# Mutating a nanobody against a bacterial cytochrome c domain-containing protein

The target, a cytochrome c domain-containing protein: MRWLVVVWLMGWGLMQAQVAWADPQVPVMNPFSGDKRAIREGRSSYRNFCSNCHGGKADGRGERGQGANLRKFKKGFQKYVKIVKEGREVKGRIQNMPAWGKVLPEDEIFKIGAYLETLAKEGANWGEASRK

The starting binder, a 122-residue nanobody (VHH): EVQLQASGGGLVQAGGSLRLSCAASGSTSNIFYMAWYRQSPGKERELVAKSDLGILDYADSVKGRFTISNDAAKNTVDLQMNSLKPEDTAVYYCNARYLSISGGRVDNLGVWGQGTQVTVSS

Predicted starting complex, target first:
Amino acid sequence: MRWLVVVWLMGWGLMQAQVAWADPQVPVMNPFSGDKRAIREGRSSYRNFCSNCHGGKADGRGERGQGANLRKFKKGFQKYVKIVKEGREVKGRIQNMPAWGKVLPEDEIFKIGAYLETLAKEGANWGEASRK
Amino acid sequence: EVQLQASGGGLVQAGGSLRLSCAASGSTSNIFYMAWYRQSPGKERELVAKSDLGILDYADSVKGRFTISNDAAKNTVDLQMNSLKPEDTAVYYCNARYLSISGGRVDNLGVWGQGTQVTVSS
């Protein structure tokens, strides 16, 4: 009996911070805001990729776990895109936000955002982030 | 800003038909939701029919009798009401939701039209 041992070498070296340029092609405002076709496509993509965690109403009541309540999202469009592309990993949590930028094209991420704007409650912010 | 004007109400005999019309004016290009609600005396306002991103839905009590339709050229949403019953007697309201996009802001706003009375006599 031969065991195939896949040795995954955990690097002991310094993780070099990659200089992640702010994506200069991500607009301050969602270019698909109010675009009815893009919003319908975004709804379909949301249901396929996001609703299990964030809920069918985007209220944080997903079947697999508890995602953020996206109806109250207030960090602005550019931050939305960054979070969706890069994900959020927190040690000891099962409910990580995956790095969707590796799977979804940018325009699909934008269309999901355009759909989420139609679900926003008072106090949400999908526009420019405040500089106050 | 969007404004709504509902019309087409009136008095009709049971089994008859009426067509309600909701005309939208103002910044109508960003409307993504239009609906008809109704309210009878002593009751809460209830959804009758809606167009949500082009997906149509109806209250169970009106399915097969009422039809919602959209005329983008006229910026109207109509409610065709057939086989009317006395229970359909109510004030009918149209409702729209739209995105207001300006000055670095995106706001999701709702608006109501004035009601139009529908009375179905037996």

Residues are numbered sequentially along each chain, not by an antibody scheme. All structures and binding outcomes here are computer predictions, not measurements.

The target site combines helix residues, including K36, I39, R43, R47, Y115, E117 and T118, with loop residues such as M29, S33, G34 and E128. All three binding loops of the nanobody reach it.

In CDR1, the backbone of I31 hydrogen-bonds to target K36, and F32 rests on target T118. In CDR2, D52 forms a salt bridge with target R43, while L53 lies against target I39, R43 and Y115. In CDR3, L99 and V106 meet target E117, and I101 meets target S33. Binder G104 shares a backbone hydrogen bond with target E128, and binder N108 hydrogen-bonds to the backbone of target E117 and T118.

Each trial is compared with the parent sequence, meaning the best design so far.

## Y33N and I55Q

Do Y33N and I55Q strengthen, weaken or preserve binding? They strengthen it, by this prediction.

Binder position 33, in CDR1, has no stable target contact as tyrosine or asparagine. In CDR2, I55 grazes target R43, whereas Q55 grazes both R43 and R47. A polar amide may suit these arginines better than a hydrocarbon does, but such faint contacts hardly explain the gain. Both mutations enter the parent sequence.

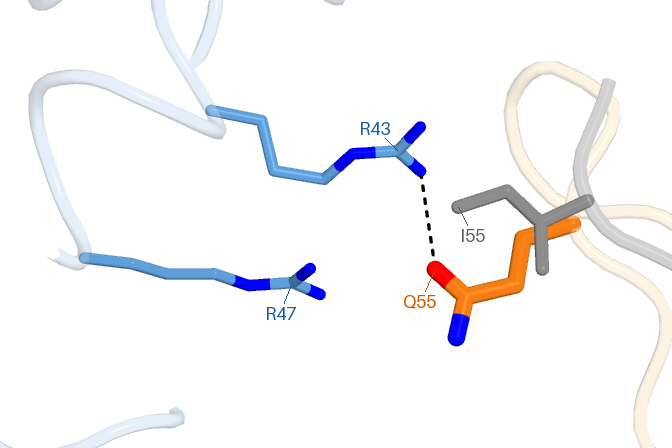
I55Q beside target R43 and R47, with the old side chain gray, the new one orange and target residues blue. Throughout, dashed lines are the polar contacts of just the one model drawn; the description keeps to bonds found in a majority of the models.

## L99H and V106W

Do L99H and V106W hurt or help? They hurt predicted binding badly, and neither is kept.

Both original CDR3 side chains lie against target E117, and the variant has no reliable bound position. Histidine is more polar than leucine and tryptophan much larger than valine, so either could spoil a close fit.

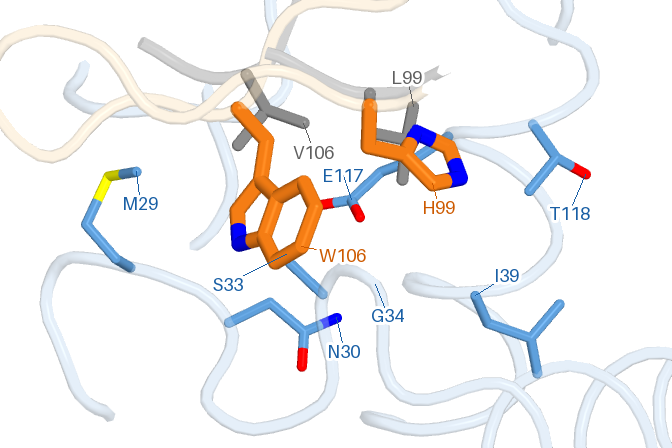
L99H and V106W overlaid on the parent's pose, near target M29, S33, E117 and T118.

## D52Q and L53D

Does the D52Q and L53D variant bind less or more avidly than the parent sequence? Far less avidly, as modelled, so it is dropped.

In this parent, D52 hydrogen-bonds through its backbone to target R43, and L53 sits against target I39 and Y115. The variant cannot be placed with confidence. Putting a charged aspartate against that hydrophobic patch is a plausible cost, though D52Q may contribute.

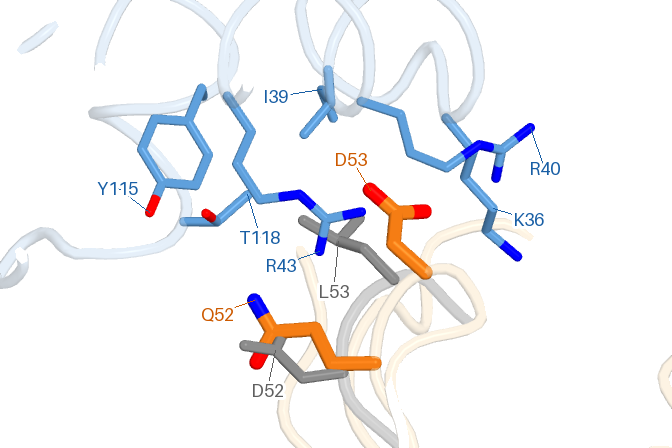
D52Q and L53D overlaid on the parent's pose, near target I39, R43 and Y115.

## L53F and I101P

Are L53F and I101P a good or bad idea for binding? A bad one: predicted affinity drops steeply, and the parent sequence stays.

Binder L53 contacts target I39 and Y115, and binder I101 contacts target S33, but no convincing complex emerges once they change. Phenylalanine may crowd the patch, while proline may distort the CDR3 backbone.

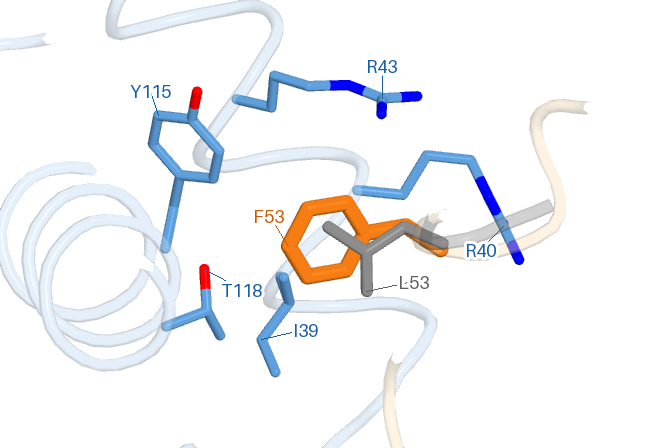
L53F among target I39, R40, R43, Y115 and T118.

## S29V and L99R

What consequence do S29V and L99R have? Computed binding becomes much weaker, and both are discarded.

In the parent's CDR1, the S29 backbone hydrogen-bonds to target K36, while L99 in CDR3 leans on target E117. The variant's placement is uncertain. Arginine could in principle pair with that glutamate, but it may be too long and polar for the space leucine fills.

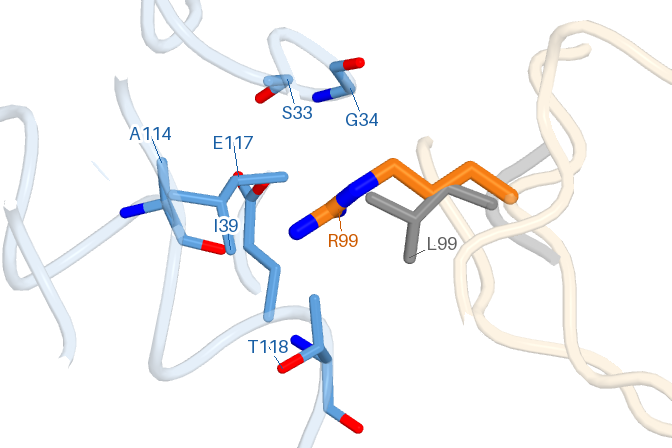
L99R overlaid on the parent's pose, near target S33, G34, E117 and T118.

## N30T and Q55D

In what direction, if any, do N30T and Q55D move binding? Upward, according to the prediction.

In CDR1, the light touch of N30 on target G34 becomes firmer packing with T30. In CDR2, Q55 only skims target R43 and R47, whereas D55 makes a salt bridge with R43. Binder I31 loses its backbone hydrogen bond to target K36. Charge pairing and closer packing probably outweigh that loss, though their shares cannot be separated. Both mutations join the parent sequence.

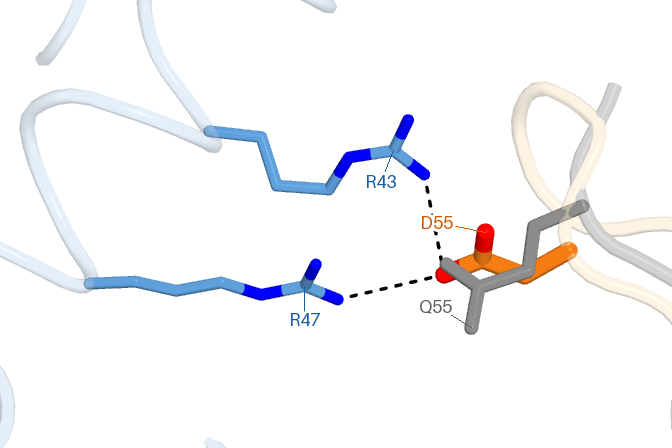
Q55D beside target R43 and R47.

## I31Q and F32L

Is binding strengthened, weakened or preserved by I31Q and F32L? Greatly weakened, by this estimate, so neither carries forward.

In CDR1, I31 now only brushes target K36, while F32 rests on target T118. The variant finds no dependable pose. Leucine may fail to replace the broad face of the aromatic ring, although I31Q could also matter.

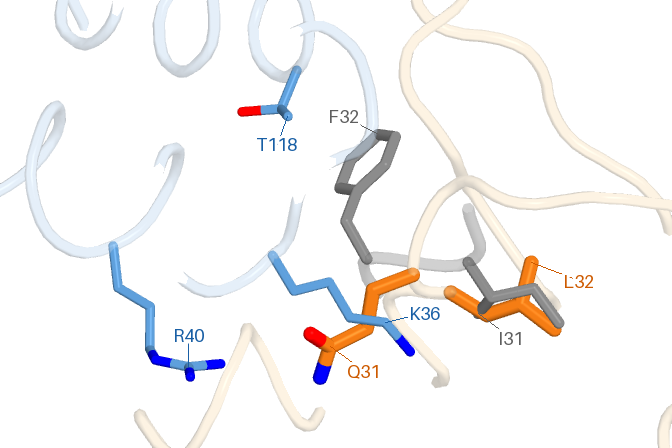
I31Q and F32L overlaid on the parent's pose, near target K36, R40 and T118.

## D55I and I101L

Do D55I and I101L help or hurt? They hurt modelled binding severely, and the parent sequence stands.

Binder I55 still touches target R43 but cannot form the salt bridge that D55 makes. Binder L101 contacts target S33, just as I101 does. The lost charge pair is the likelier cause, though the different branching at 101 is not tested alone.

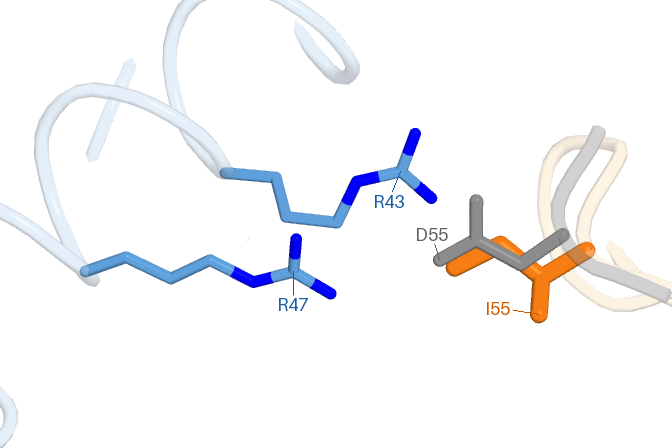
D55I beside target R43 and R47.

## L53Y and D55S

Does the nanobody bind more or less avidly with L53Y and D55S? Much less avidly, in the prediction, and the pair is set aside.

In the parent, L53 nestles against target I39, R43 and Y115, and its backbone hydrogen-bonds to R43, which also pairs with binder D55. No clear binding mode remains in the variant. Tyrosine may be too bulky here, and serine lacks the charge for a salt bridge.

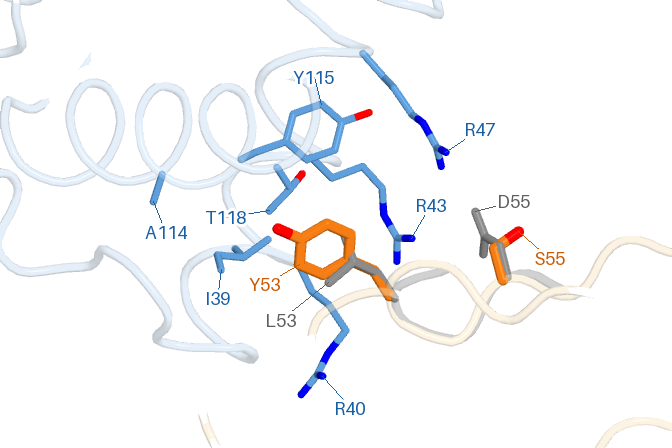
L53Y and D55S overlaid on the parent's pose, near target I39, R43, R47 and Y115.

## F32E and L53E

F32E and L53E: good idea or bad? Bad, since expected affinity falls sharply, and neither is retained.

Binder F32 covers target T118, and binder L53 covers target I39, R43 and Y115. With two glutamates, the nanobody has no trustworthy placement. Despite the positive target residues nearby, these spots seem to need nonpolar packing more than negative charge.

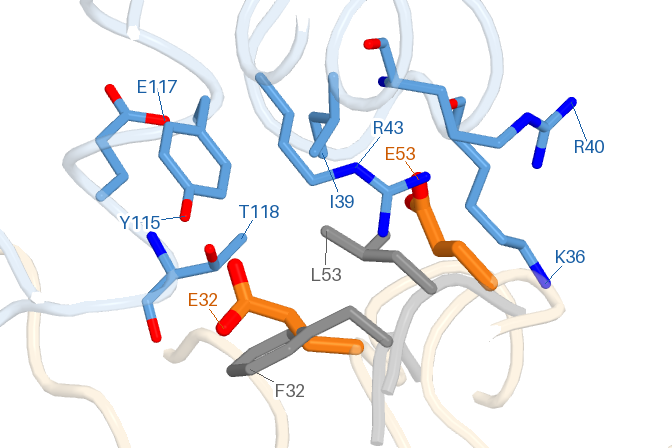
F32E and L53E overlaid on the parent's pose, near target K36, I39, R43, Y115 and T118.

## R105V and N108F

What do R105V and N108F do to binding? It is predicted to become far weaker, leaving the parent sequence unchanged.

In CDR3, R105 just reaches target M29, while N108 hydrogen-bonds to the backbone of target E117 and T118. The variant's contacts cannot be assigned reliably. A phenyl ring cannot reproduce the amide's hydrogen bonding, which may matter more than the faint arginine contact.

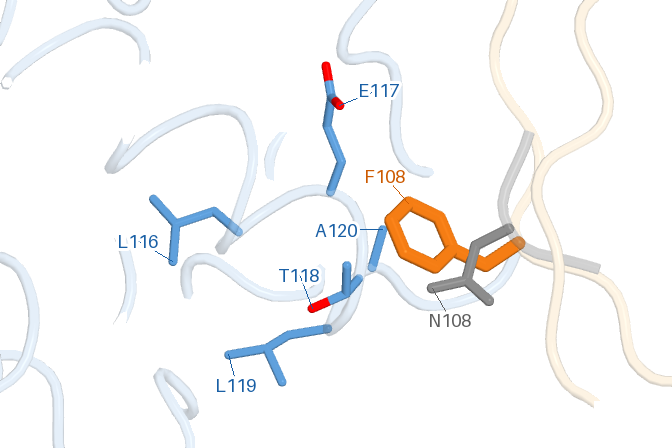
N108F overlaid on the parent's pose, near target E117, T118, L119 and A120.

## L99F and N108I

Which way, if any, do L99F and N108I shift binding? Far downward, as computed, so both are dropped.

The parent holds target E117 through L99 packing and through N108 hydrogen bonds that extend to target T118. The variant has no well-defined pose. Isoleucine removes the polar side chain and phenylalanine adds bulk, so both may disturb the same stretch of target helix.

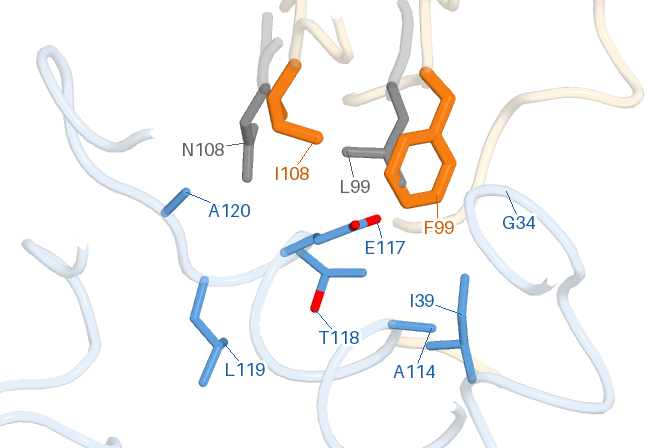
L99F and N108I near target G34, I39, E117 and T118.

## L99Y and I101R

Would L99Y and I101R strengthen, weaken or preserve binding? They weaken it greatly, by this estimate, and are not kept.

Binder L99 and I101 lie against target E117 and S33, respectively, and their replacements yield no credible complex. Both new side chains are larger and more polar, and may not fit where CDR3 meets the target.

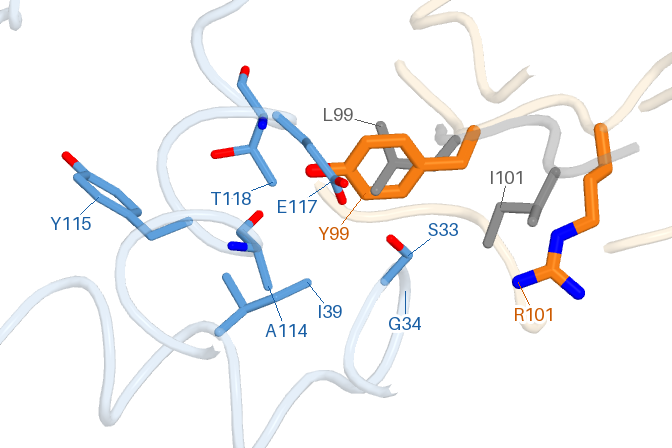
L99Y and I101R overlaid on the parent's pose, near target S33, G34, E117 and T118.

## T30N and I101G

Is binding hurt or helped by T30N and I101G? Hurt heavily, the prediction says, and the parent sequence remains.

Binder T30 sits against target G34 and binder I101 against target S33, while the variant's position is unresolved. Earlier parents dock with N30, so suspicion falls more on glycine, which removes a side chain and may loosen CDR3.

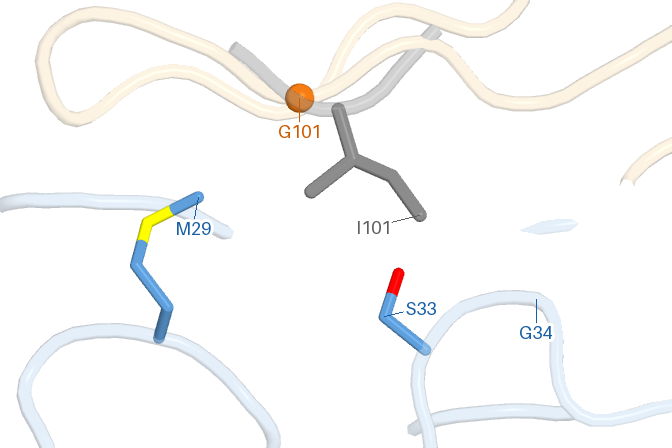
I101G beside target M29, S33 and G34.

## S29V and L99I

Does the S29V and L99I variant bind less or more avidly than its parent? Less avidly, as modelled, so it is not adopted.

Binder S29 lightly touches target G34 and K36, while V29 has no lasting contact. Binder I99 keeps leucine's contact with target E117 and adds S33, G34 and T118. Elsewhere, binder T30 shifts from target G34 to K36, and binder N108 gains packing against target T118. These changes do not clearly explain the decline, but they show that touching more residues need not improve a design.

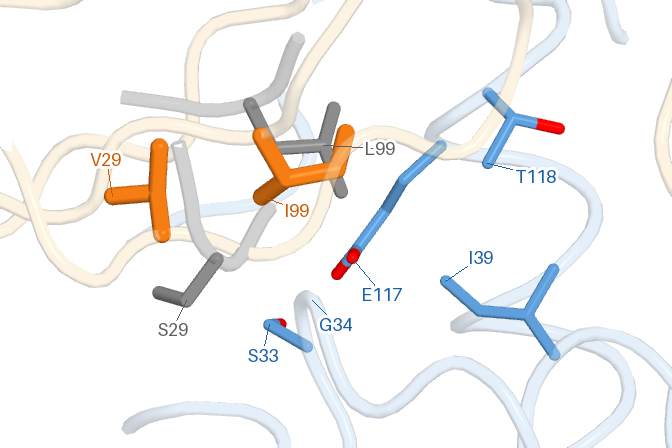
S29V and L99I with target S33, G34, I39, E117 and T118.

## D55I and I101K

Is pairing D55I with I101K a good or bad idea? A bad one: predicted binding plunges, and both are discarded.

Binder position 55 again trades its salt bridge with target R43 for simple packing. At 101, lysine replaces packing against target S33 with a hydrogen bond to its backbone. Binder I31 regains its backbone bond to target K36, while binder T30 loses its packing against target G34. Both D55I variants fare very poorly, which points to the salt bridge without isolating it.

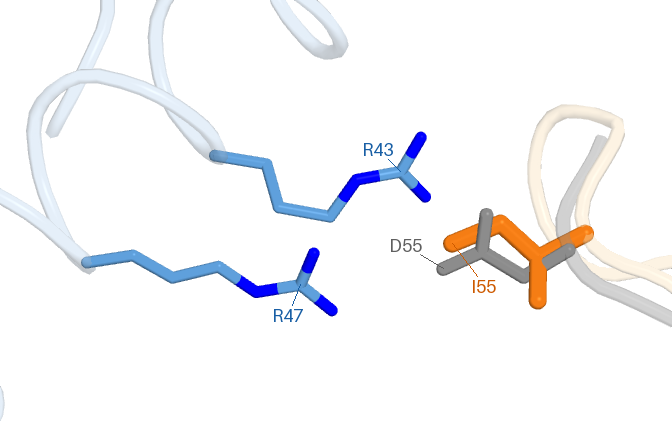
D55I next to target R43 and R47.

## I31D and N108R

What effect do I31D and N108R have? Computed binding becomes much weaker, and neither is kept.

Binder I31 has only a glancing contact with target K36, whereas binder N108 bonds to the backbone of target E117 and T118. The variant cannot be positioned reliably. Arginine can donate hydrogen bonds, but is probably too long to mimic asparagine here, and the role of D31 is unclear.

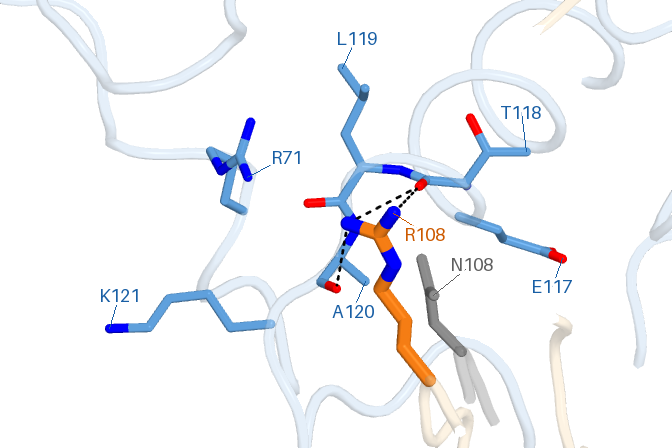
N108R near target R71, E117, T118, A120 and K121.

## The resulting design and the target's preferences

The best design overall: EVQLQASGGGLVQAGGSLRLSCAASGSTSTIFNMAWYRQSPGKERELVAKSDLGDLDYADSVKGRFTISNDAAKNTVDLQMNSLKPEDTAVYYCNARYLSISGGRVDNLGVWGQGTQVTVSS

It carries N30T, Y33N and I55D, the last reached by way of glutamine. Its predicted binding is far better than that of the starting nanobody, and its interface is modelled with confidence.

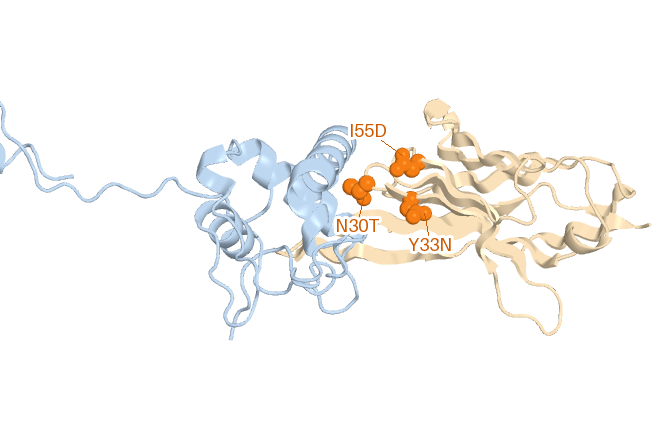
The whole final complex, with the target pale blue, the binder pale orange and side chains that differ from the start as orange spheres.

In CDR2, the predictions favor leucine at 53 against target I39 and Y115, and aspartate at 55 to pair with target R43, which also bonds to the backbones of binder D52 and L53. In CDR1, they favor a small threonine at 30 against target G34 and an aromatic F32 on target T118. Binder N33 is retained without an evident interface role.

In CDR3, they favor aliphatic side chains of modest size: L99 and V106 on target E117, and I101 on target S33. Binder G104 and the short amide of N108 add hydrogen bonds to the target backbone.

Because mutations come in pairs, the cautions for single positions are inferences. The predictions argue against acidic or aromatic residues at 53, bulky or polar ones at 99, and replacing F32, D55, I101 or N108. They favor added negative charge at binder position 55, beside target R43, with the nonpolar contacts left intact.